A phenylalanine on a strand, between a proline-rich loop and helices bearing methionines and basic residues, marks the site considered here. The target is a YafQ family toxin of a type II toxin-antitoxin system from Paludisphaera, possibly just one domain of it, and the binder is an antibody Fv. Every structure here is predicted, and every verdict on binding is computed from those predicted interfaces rather than measured.

Target sequence: MSRKRKGERRGPEPTSSTPPEPPPPLTPVFTSQFKRDMKVLANRGWDVAKLQAVMRTIVGCQPLERSRVDHPLRGEWKGCRDCHVEGDWVLIYEIINSEAIFHRTGTHFDVFGR

Starting binder: VH: EVQLVESGGGLVQPGGSLRLSCAASGFDFDDYAMHWVRQAPGKGLEWVASIVVLIGLPYYADSVKGRFTISADTSKNTAYLQMNSLRAEDTAVYYCARNALGILRGDSIILDYWGQGTLVTVSS VL: DIQMTQSPSSLSASVGDRVTITCRASQDIGDNLAWYQQKPGKAPKLLIYSASTLQSGVPSRFSGSRSGTDFTLTISSLQPEDFATYYCQQSDSSSRTATFGQGTKVEIK

Backbone model:
Amino acid sequence: MSRKRKGERRGPEPTSSTPPEPPPPLTPVFTSQFKRDMKVLANRGWDVAKLQAVMRTIVGCQPLERSRVDHPLRGEWKGCRDCHVEGDWVLIYEIINSEAIFHRTGTHFDVFGR
Amino acid sequence: EVQLVESGGGLVQPGGSLRLSCAASGFDFDDYAMHWVRQAPGKGLEWVASIVVLIGLPYYADSVKGRFTISADTSKNTAYLQMNSLRAEDTAVYYCARNALGILRGDSIILDYWGQGTLVTVSS
Amino acid sequence: DIQMTQSPSSLSASVGDRVTITCRASQDIGDNLAWYQQKPGKAPKLLIYSASTLQSGVPSRFSGSRSGTDFTLTISSLQPEDFATYYCQQSDSSSRTATFGQGTKVEIK
Repeated sequence: MSRKRKGERRGPEPTSSTPPEPPPPLTPVFTSQFKRDMKVLANRGWDVAKLQAVMRTIVGCQPLERSRVDHPLRGEWKGCRDCHVEGDWVLIYEIINSEAIFHRTGTHFDVFGR
Repeated sequence: EVQLVESGGGLVQPGGSLRLSCAASGFDFDDYAMHWVRQAPGKGLEWVASIVVLIGLPYYADSVKGRFTISADTSKNTAYLQMNSLRAEDTAVYYCARNALGILRGDSIILDYWGQGTLVTVSS
Repeated sequence: DIQMTQSPSSLSASVGDRVTITCRASQDIGDNLAWYQQKPGKAPKLLIYSASTLQSGVPSRFSGSRSGTDFTLTISSLQPEDFATYYCQQSDSSSRTATFGQGTKVEIK
């Protein structure tokens, strides 16, 4: 039966003797402003399901598609990340202590004022 | 006051489908996880599924994965359980319940309010 | 999955008795355990969460404790309204799932 387990060897050699366990899902946290932002977008007729799919990916600790241009922010948003839902639709979030804190969403103008 | 009202139970043949509803009121539905727990006649409680309402994030017991789908409609303050490919062993009273402490403490499952249940009978 | 072994499956007791019900988890779950009471034909009612925290409105004769993976519900002086079935429930934070014990029926002696 040991031969049936040979396929469990991984590619590049890890530095540790034990592969890391997958991270547990994050706890989602929604700010009051984020909830208001979602209502604004729903009232504009935007497809909130697209945003929810991105949020579920973040909470599940799964990699975001490259097209989402996920990147850290600076200045007043230091510690937060910006990713794209589609077009100029951005999602501002932060990961701290196993929490995914969702701060803002909307157009770049909605969130940053230009 | 918190209220949870289940509906949609009934008699169905094996292989059939039903959709259960859980209408919620008296709290901010968007801030919670909603759960389904079932109890077969004369048996104990079995946790079935949950959903983090605001983002539609579902979790399932192994016994129902691939057959049941939990969902929520925040505009109607209602959670749903779509049950497909039903089997005799799915016969139970289905309760909906709210997770205490809201989403900020959703890493623990603490069911502080329950509906009165809706009976699902899977029988030829 | 985490298994919960609840004991006894039933017991008979008189009003005024001290009643003790136990649940054992198959692995370390910390304090992630709740206790529920269910009367026939009714939905369960939360009694205790986080192993030992009493839910609002629950009489102080109910208490919970933990020793390692062993959890205990105690009713210090059984009342007529306490004859019911009791369930423990754990949650698995890594999978966000839950498991109930099989229940303990507390009957009138």

Binder residues carry H: for the heavy chain or L: for the light chain, and target residues have no prefix. Numbering runs sequentially along each chain. Each design is made from, and compared with, the best so far, called the reference.

At the start, the phenylalanine, F30, meets H:L54 and H:I55 of CDR-H2 and H:I103 of CDR-H3. H:L54 also lies against M38, H:I55 against P28 and M55, and H:L57 against R56 and V59. H:D31 in CDR-H1 forms a salt bridge with K35, while L:R96 in CDR-L3 hydrogen-bonds to T27 and the backbone of P25 and L26.

With L:S94→Y in CDR-L3, predicted affinity is essentially unchanged. The serine only grazes P24 and P25, whereas the tyrosine rests on P24 and hydrogen-bonds to the P22 backbone. Aromatic rings often pair well with proline, but these contacts bring no clear benefit here, and the starting binder remains the reference.

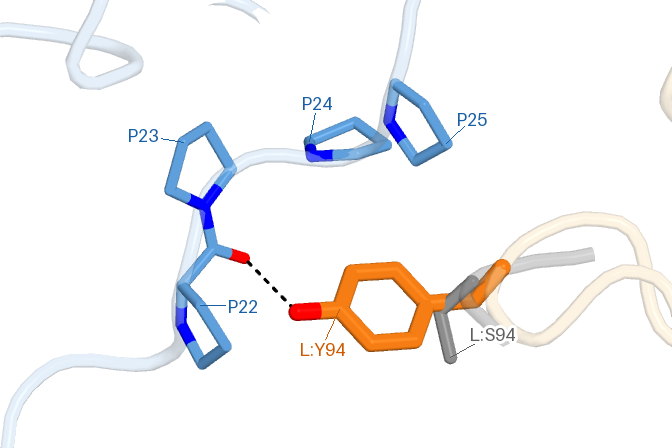
L:S94→Y beside target P22 to P25, with the old side chain gray, the new one orange and target residues blue. These views use one predicted model apiece and draw its polar contacts as dashes; the text counts only contacts that most of the models share.

H:I55→T in CDR-H2 makes predicted binding much weaker. The isoleucine sits among P28, F30 and M55, with a backbone hydrogen bond to R56. With threonine, the binder cannot be placed reliably at all. Threonine keeps the branched shape but is smaller and polar, which suggests that this patch needs the full hydrocarbon side chain.

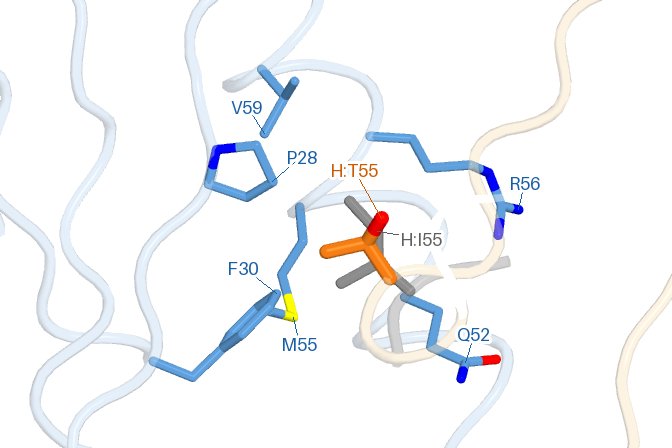
H:I55→T, laid onto the earlier pose, with P28, F30, M55 and R56.

The CDR-L3 pair L:S93→A and L:R96→D comes out behind in the prediction. Neither serine nor alanine at L:93 holds a steady contact. The short aspartate loses the arginine's hydrogen bonds to P25, L26 and T27, and the pose shifts. An acid cannot donate to backbone carbonyls as arginine can, making it the likelier cause, though the substitutions are not separated.

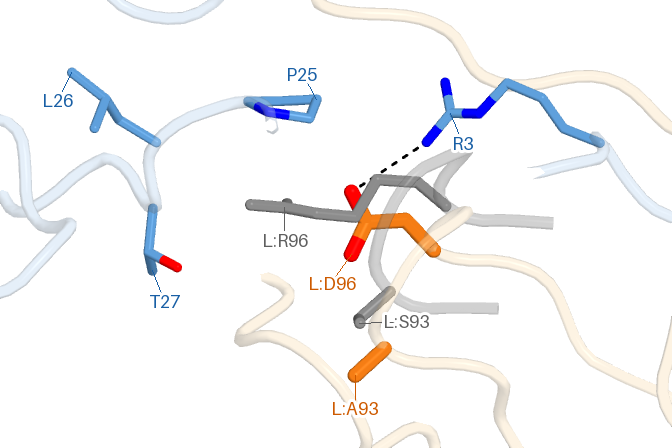
L:S93→A and L:R96→D with P25, L26 and T27.

H:D107→N in CDR-H3 leaves predicted binding about where it was. The aspartate hardly reaches T27, while the asparagine lies against it and forms a hydrogen bond, and H:R105 settles against V29. The contacts do not explain the lack of gain, and the substitution is not kept.

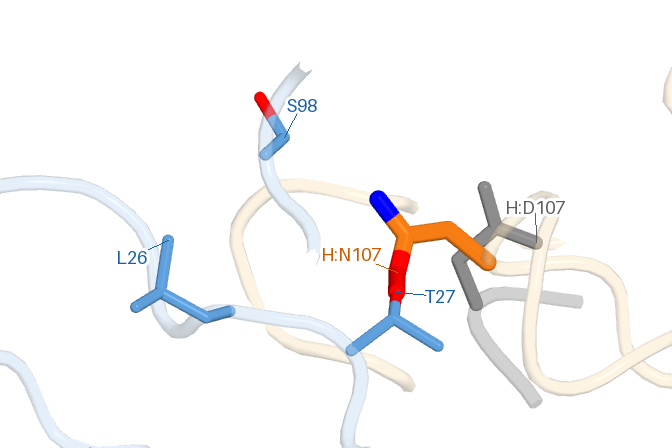
H:D107→N with L26, T27 and S98.

Predicted affinity increases with H:G56→D in CDR-H2. Glycine and aspartate both merely brush Q52 and R56, so no new contact accounts for this. A negative charge near R56 may help at a distance, or the side chain may restrict a flexible loop. This design becomes the reference.

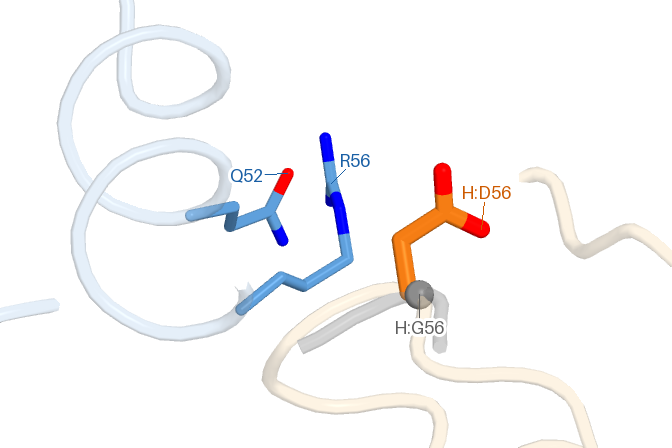
H:G56→D with Q52 and R56.

Combining H:R105→G in CDR-H3 with L:S94→Y gives stronger predicted binding. The glycine gives up the arginine's salt bridge with E99, and the tyrosine again lies on P24. The pose shifts: H:D28 gains a salt bridge with K35 and the H:D56 backbone bonds to R56, while H:L57 leaves V59.

The tyrosine alone made no difference earlier, but that was on another reference and the glycine is not tested alone, so the credit stays with the pair. Giving up a salt bridge may be worthwhile when the binder can then sit better elsewhere. Both substitutions are carried forward.

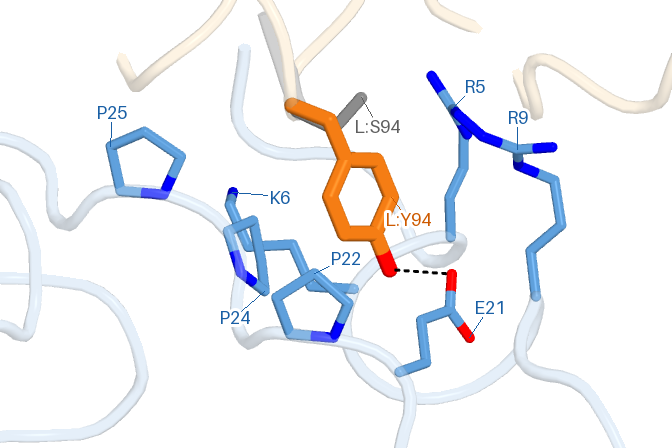
L:S94→Y with E21, P22, P24 and P25, the old binder laid onto the new pose.

On this reference, H:D107→N comes out ahead in the prediction. The aspartate now contacts K6 through a salt bridge, and the asparagine trades this for hydrogen bonds to T27 and the P25 backbone. As the pose shifts, H:D30 comes against K35 and L:R96 loses its bond to P25. An amide can donate hydrogen bonds where a carboxylate cannot, which plausibly suits this stretch. Since the same substitution was neutral before, its value seems to depend on its surroundings. It joins the reference.

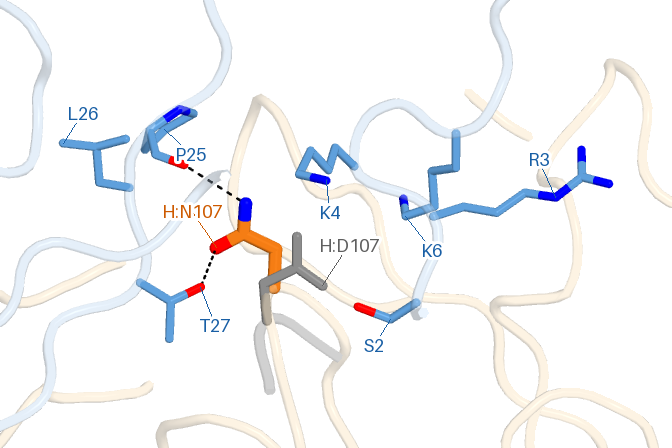
H:D107→N with K6, P25, L26 and T27.

H:V52→I in CDR-H2 increases predicted affinity. Valine falls just short of P28, and isoleucine, one carbon larger, fits against the proline ring. It probably fills a small gap while preserving the branch next to the backbone. This design is the new reference.

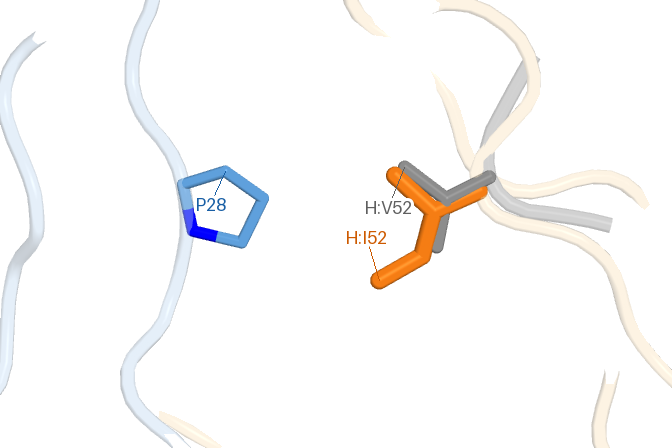
H:V52→I with P28.

Predicted affinity decreases sharply with H:G106→S in CDR-H3. The glycine backbone hydrogen-bonds to T27, but the serine makes only glancing contact there. The pose shifts, and H:I55 comes away from R56 and V59. The close approach may leave no room for a side chain, or may need a backbone conformation that favors glycine.

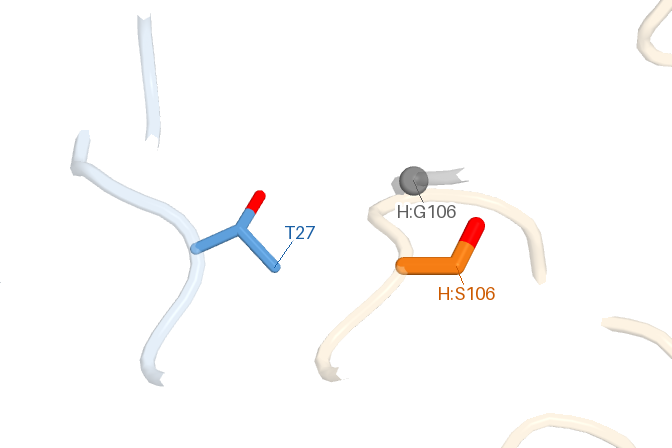
H:G106→S with T27, the old binder laid onto the new pose.

H:L57→R in CDR-H2 comes out far behind in the prediction. The leucine lies against R56, whereas the arginine ends up skimming A42 in a different pose. An arginine's stem offers a nonpolar surface to leucine, and putting a second positive charge beside it probably causes repulsion.

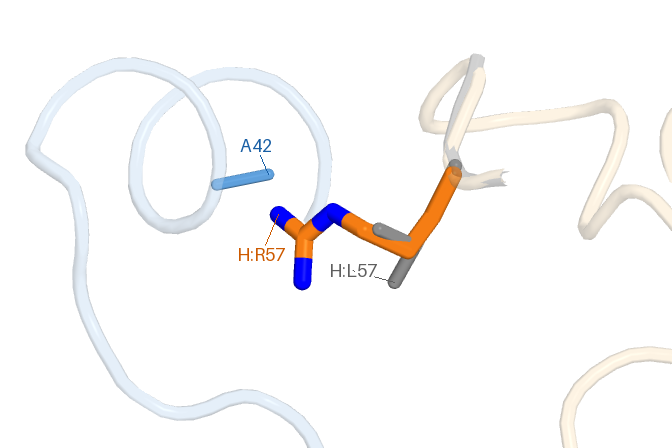
H:L57→R with A42, the old binder laid onto the new pose.

L:S93→N in CDR-L3 makes no appreciable difference to predicted affinity. Both small polar residues sit at the fringe of P24 and P25, so the position appears to contribute little. The serine stays.

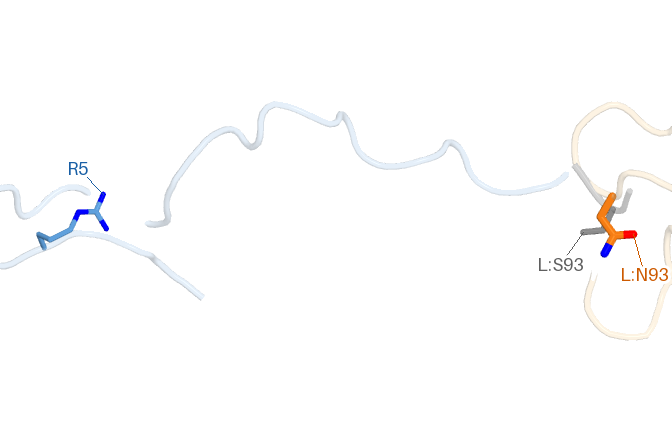
L:S93→N with R5.

With H:I55→Y, predicted binding is far weaker. In the reference, the isoleucine nestles among F30, M55, R56 and V59 and keeps its backbone bond to R56. The tyrosine instead meets V48 in a different pose. Taken with the threonine result, this suggests a snug nonpolar pocket that suits neither a smaller polar residue nor a large ring.

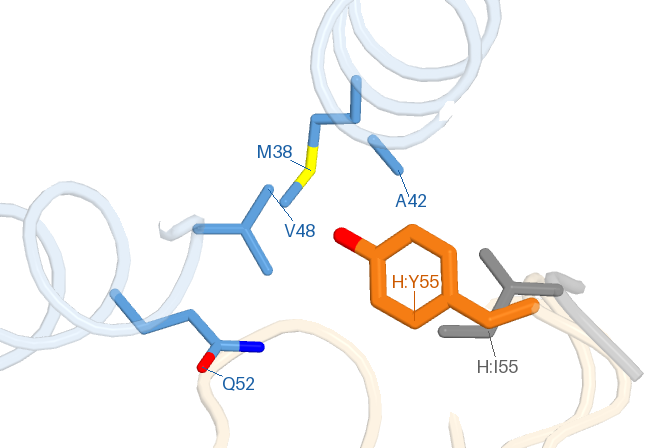
H:I55→Y with M38, A42, V48 and Q52, the old binder laid onto the new pose.

H:I52→L brings a large decrease in predicted affinity. Leucine has the same atoms as isoleucine but branches farther from the backbone, and it scarcely reaches P28. The bond from H:G106 to T27 also disappears. Of the three aliphatic residues tried here, only isoleucine seems to have both the reach and the shape for the proline.

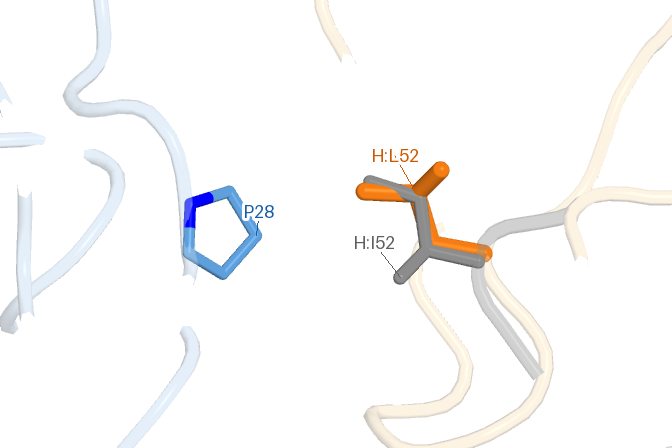
H:I52→L with P28.

The design with H:L54→F in CDR-H2 falls well behind in the prediction. Phenylalanine keeps the leucine's contacts with F30 and M38 and its backbone bond to Q52, and adds F34, K35 and M55. H:I103 also gains contact with F30. However, H:D28 loses its salt bridge with K35, and H:I55 loses R56 and V59. The ring probably wedges its neighbors away, so a residue can touch more of the target while the whole interface suffers.

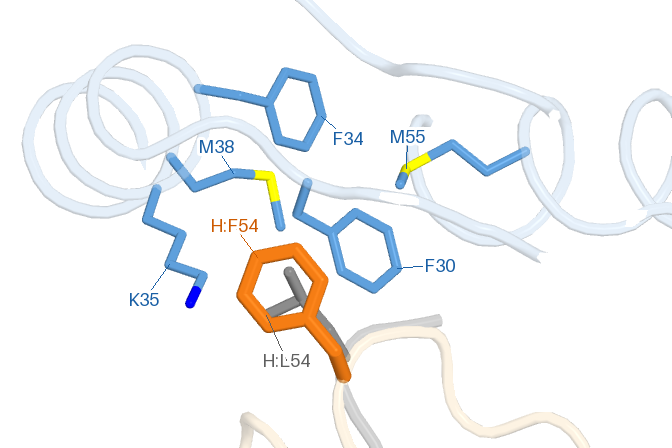
H:L54→F with F30, F34, K35, M38 and M55.

Together, H:L101→M and H:G102→D in CDR-H3 make predicted binding much weaker. The leucine lightly touches P28 and F30, and the glycine lies near T27 to V29 and E99. Afterward, the methionine has no steady partner and the aspartate pairs with K35 in a shifted pose. H:D31 gains a salt bridge with K39 and H:D56 with R56, but H:D28 loses K35, H:I52 moves from P28 to F30, and H:I55 leaves R56. The new charge pairs apparently cannot repay the disturbed fit, and neither substitution can be blamed alone.

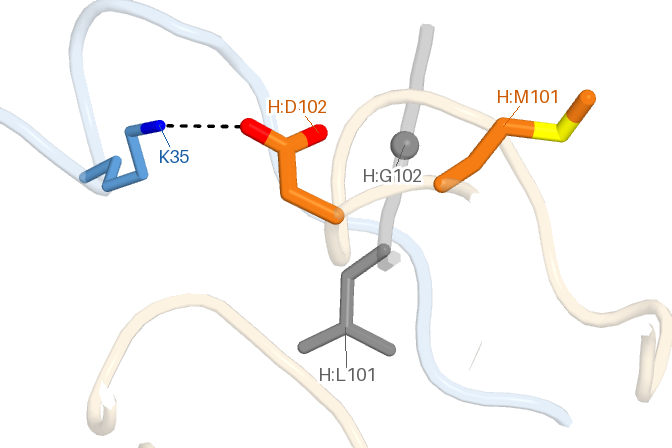
H:L101→M and H:G102→D with K35, the old binder laid onto the new pose.

Predicted binding holds roughly steady with H:I103→H in CDR-H3. Although the isoleucine lay against F30 at the start, in this reference it only brushes E99, as does the histidine. The position now looks peripheral, and the reference is unchanged.

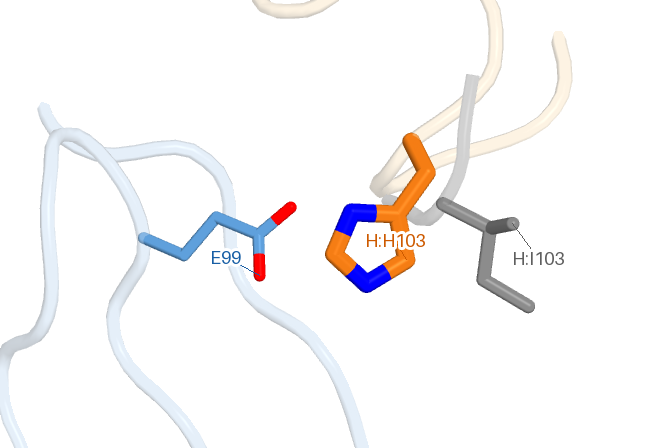
H:I103→H with E99.

Pairing H:L54→M with H:L57→R greatly decreases predicted affinity. The methionine still meets F30 and M38 and adds K35, but lacks the backbone bond to Q52. The arginine abandons R56 for faint contact with A42, W46 and V48 in a different pose. H:L57→R alone already causes a large loss, so this says little about methionine itself.

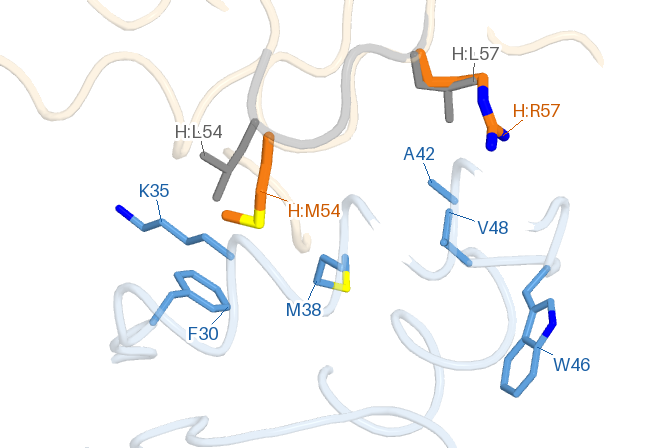
H:L54→M and H:L57→R with F30, K35, M38, A42, W46 and V48, the old binder laid onto the new pose.

The best design overall carries H:V52→I, H:G56→D, H:R105→G, H:D107→N and L:S94→Y. It comes out far ahead of the starting binder in the prediction, and its interface is modelled with confidence.

Final binder: VH: EVQLVESGGGLVQPGGSLRLSCAASGFDFDDYAMHWVRQAPGKGLEWVASIIVLIDLPYYADSVKGRFTISADTSKNTAYLQMNSLRAEDTAVYYCARNALGILGGNSIILDYWGQGTLVTVSS VL: DIQMTQSPSSLSASVGDRVTITCRASQDIGDNLAWYQQKPGKAPKLLIYSASTLQSGVPSRFSGSRSGTDFTLTISSLQPEDFATYYCQQSDSYSRTATFGQGTKVEIK

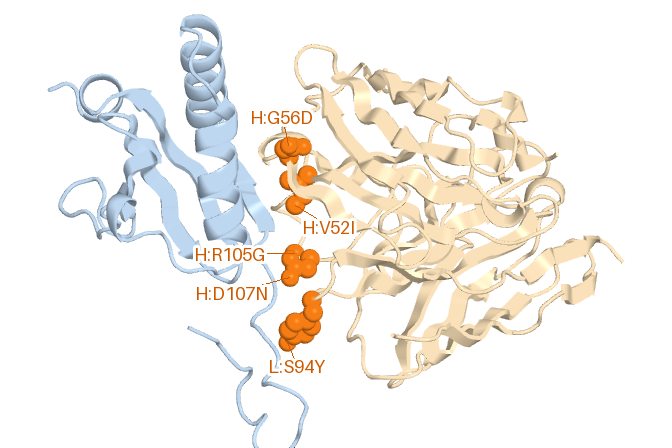
The final complex, with the target pale blue, the binder pale orange and side chains that differ from the start as orange spheres.

For this target, the predictions favor a CDR-H2 core of closely fitted aliphatic side chains: isoleucine at H:52 against P28, leucine at H:54 against F30 and M38, isoleucine at H:55 among F30, M55, R56 and V59, and leucine at H:57 along R56. Around that core they favor aspartate at H:56, and the modelled interface also places the CDR-H1 aspartates H:D28, H:D30 and H:D31 at K35. Beside T27, they favor glycine at H:106 and, in the final setting, asparagine at H:107. Glycine at H:105 and tyrosine at L:94 are supported as a pair, with the tyrosine against E21 and P24. L:R96, lying on P25, is probably worth keeping, while L:93 and H:103 tolerate the single substitutions tried.

The predictions disfavor aromatic rings at H:54 or H:55, threonine at H:55, leucine at H:52, a positive charge at H:57 and even a side chain as small as serine at H:106. Added contacts and salt bridges are not expected to help when they cost the core its fit.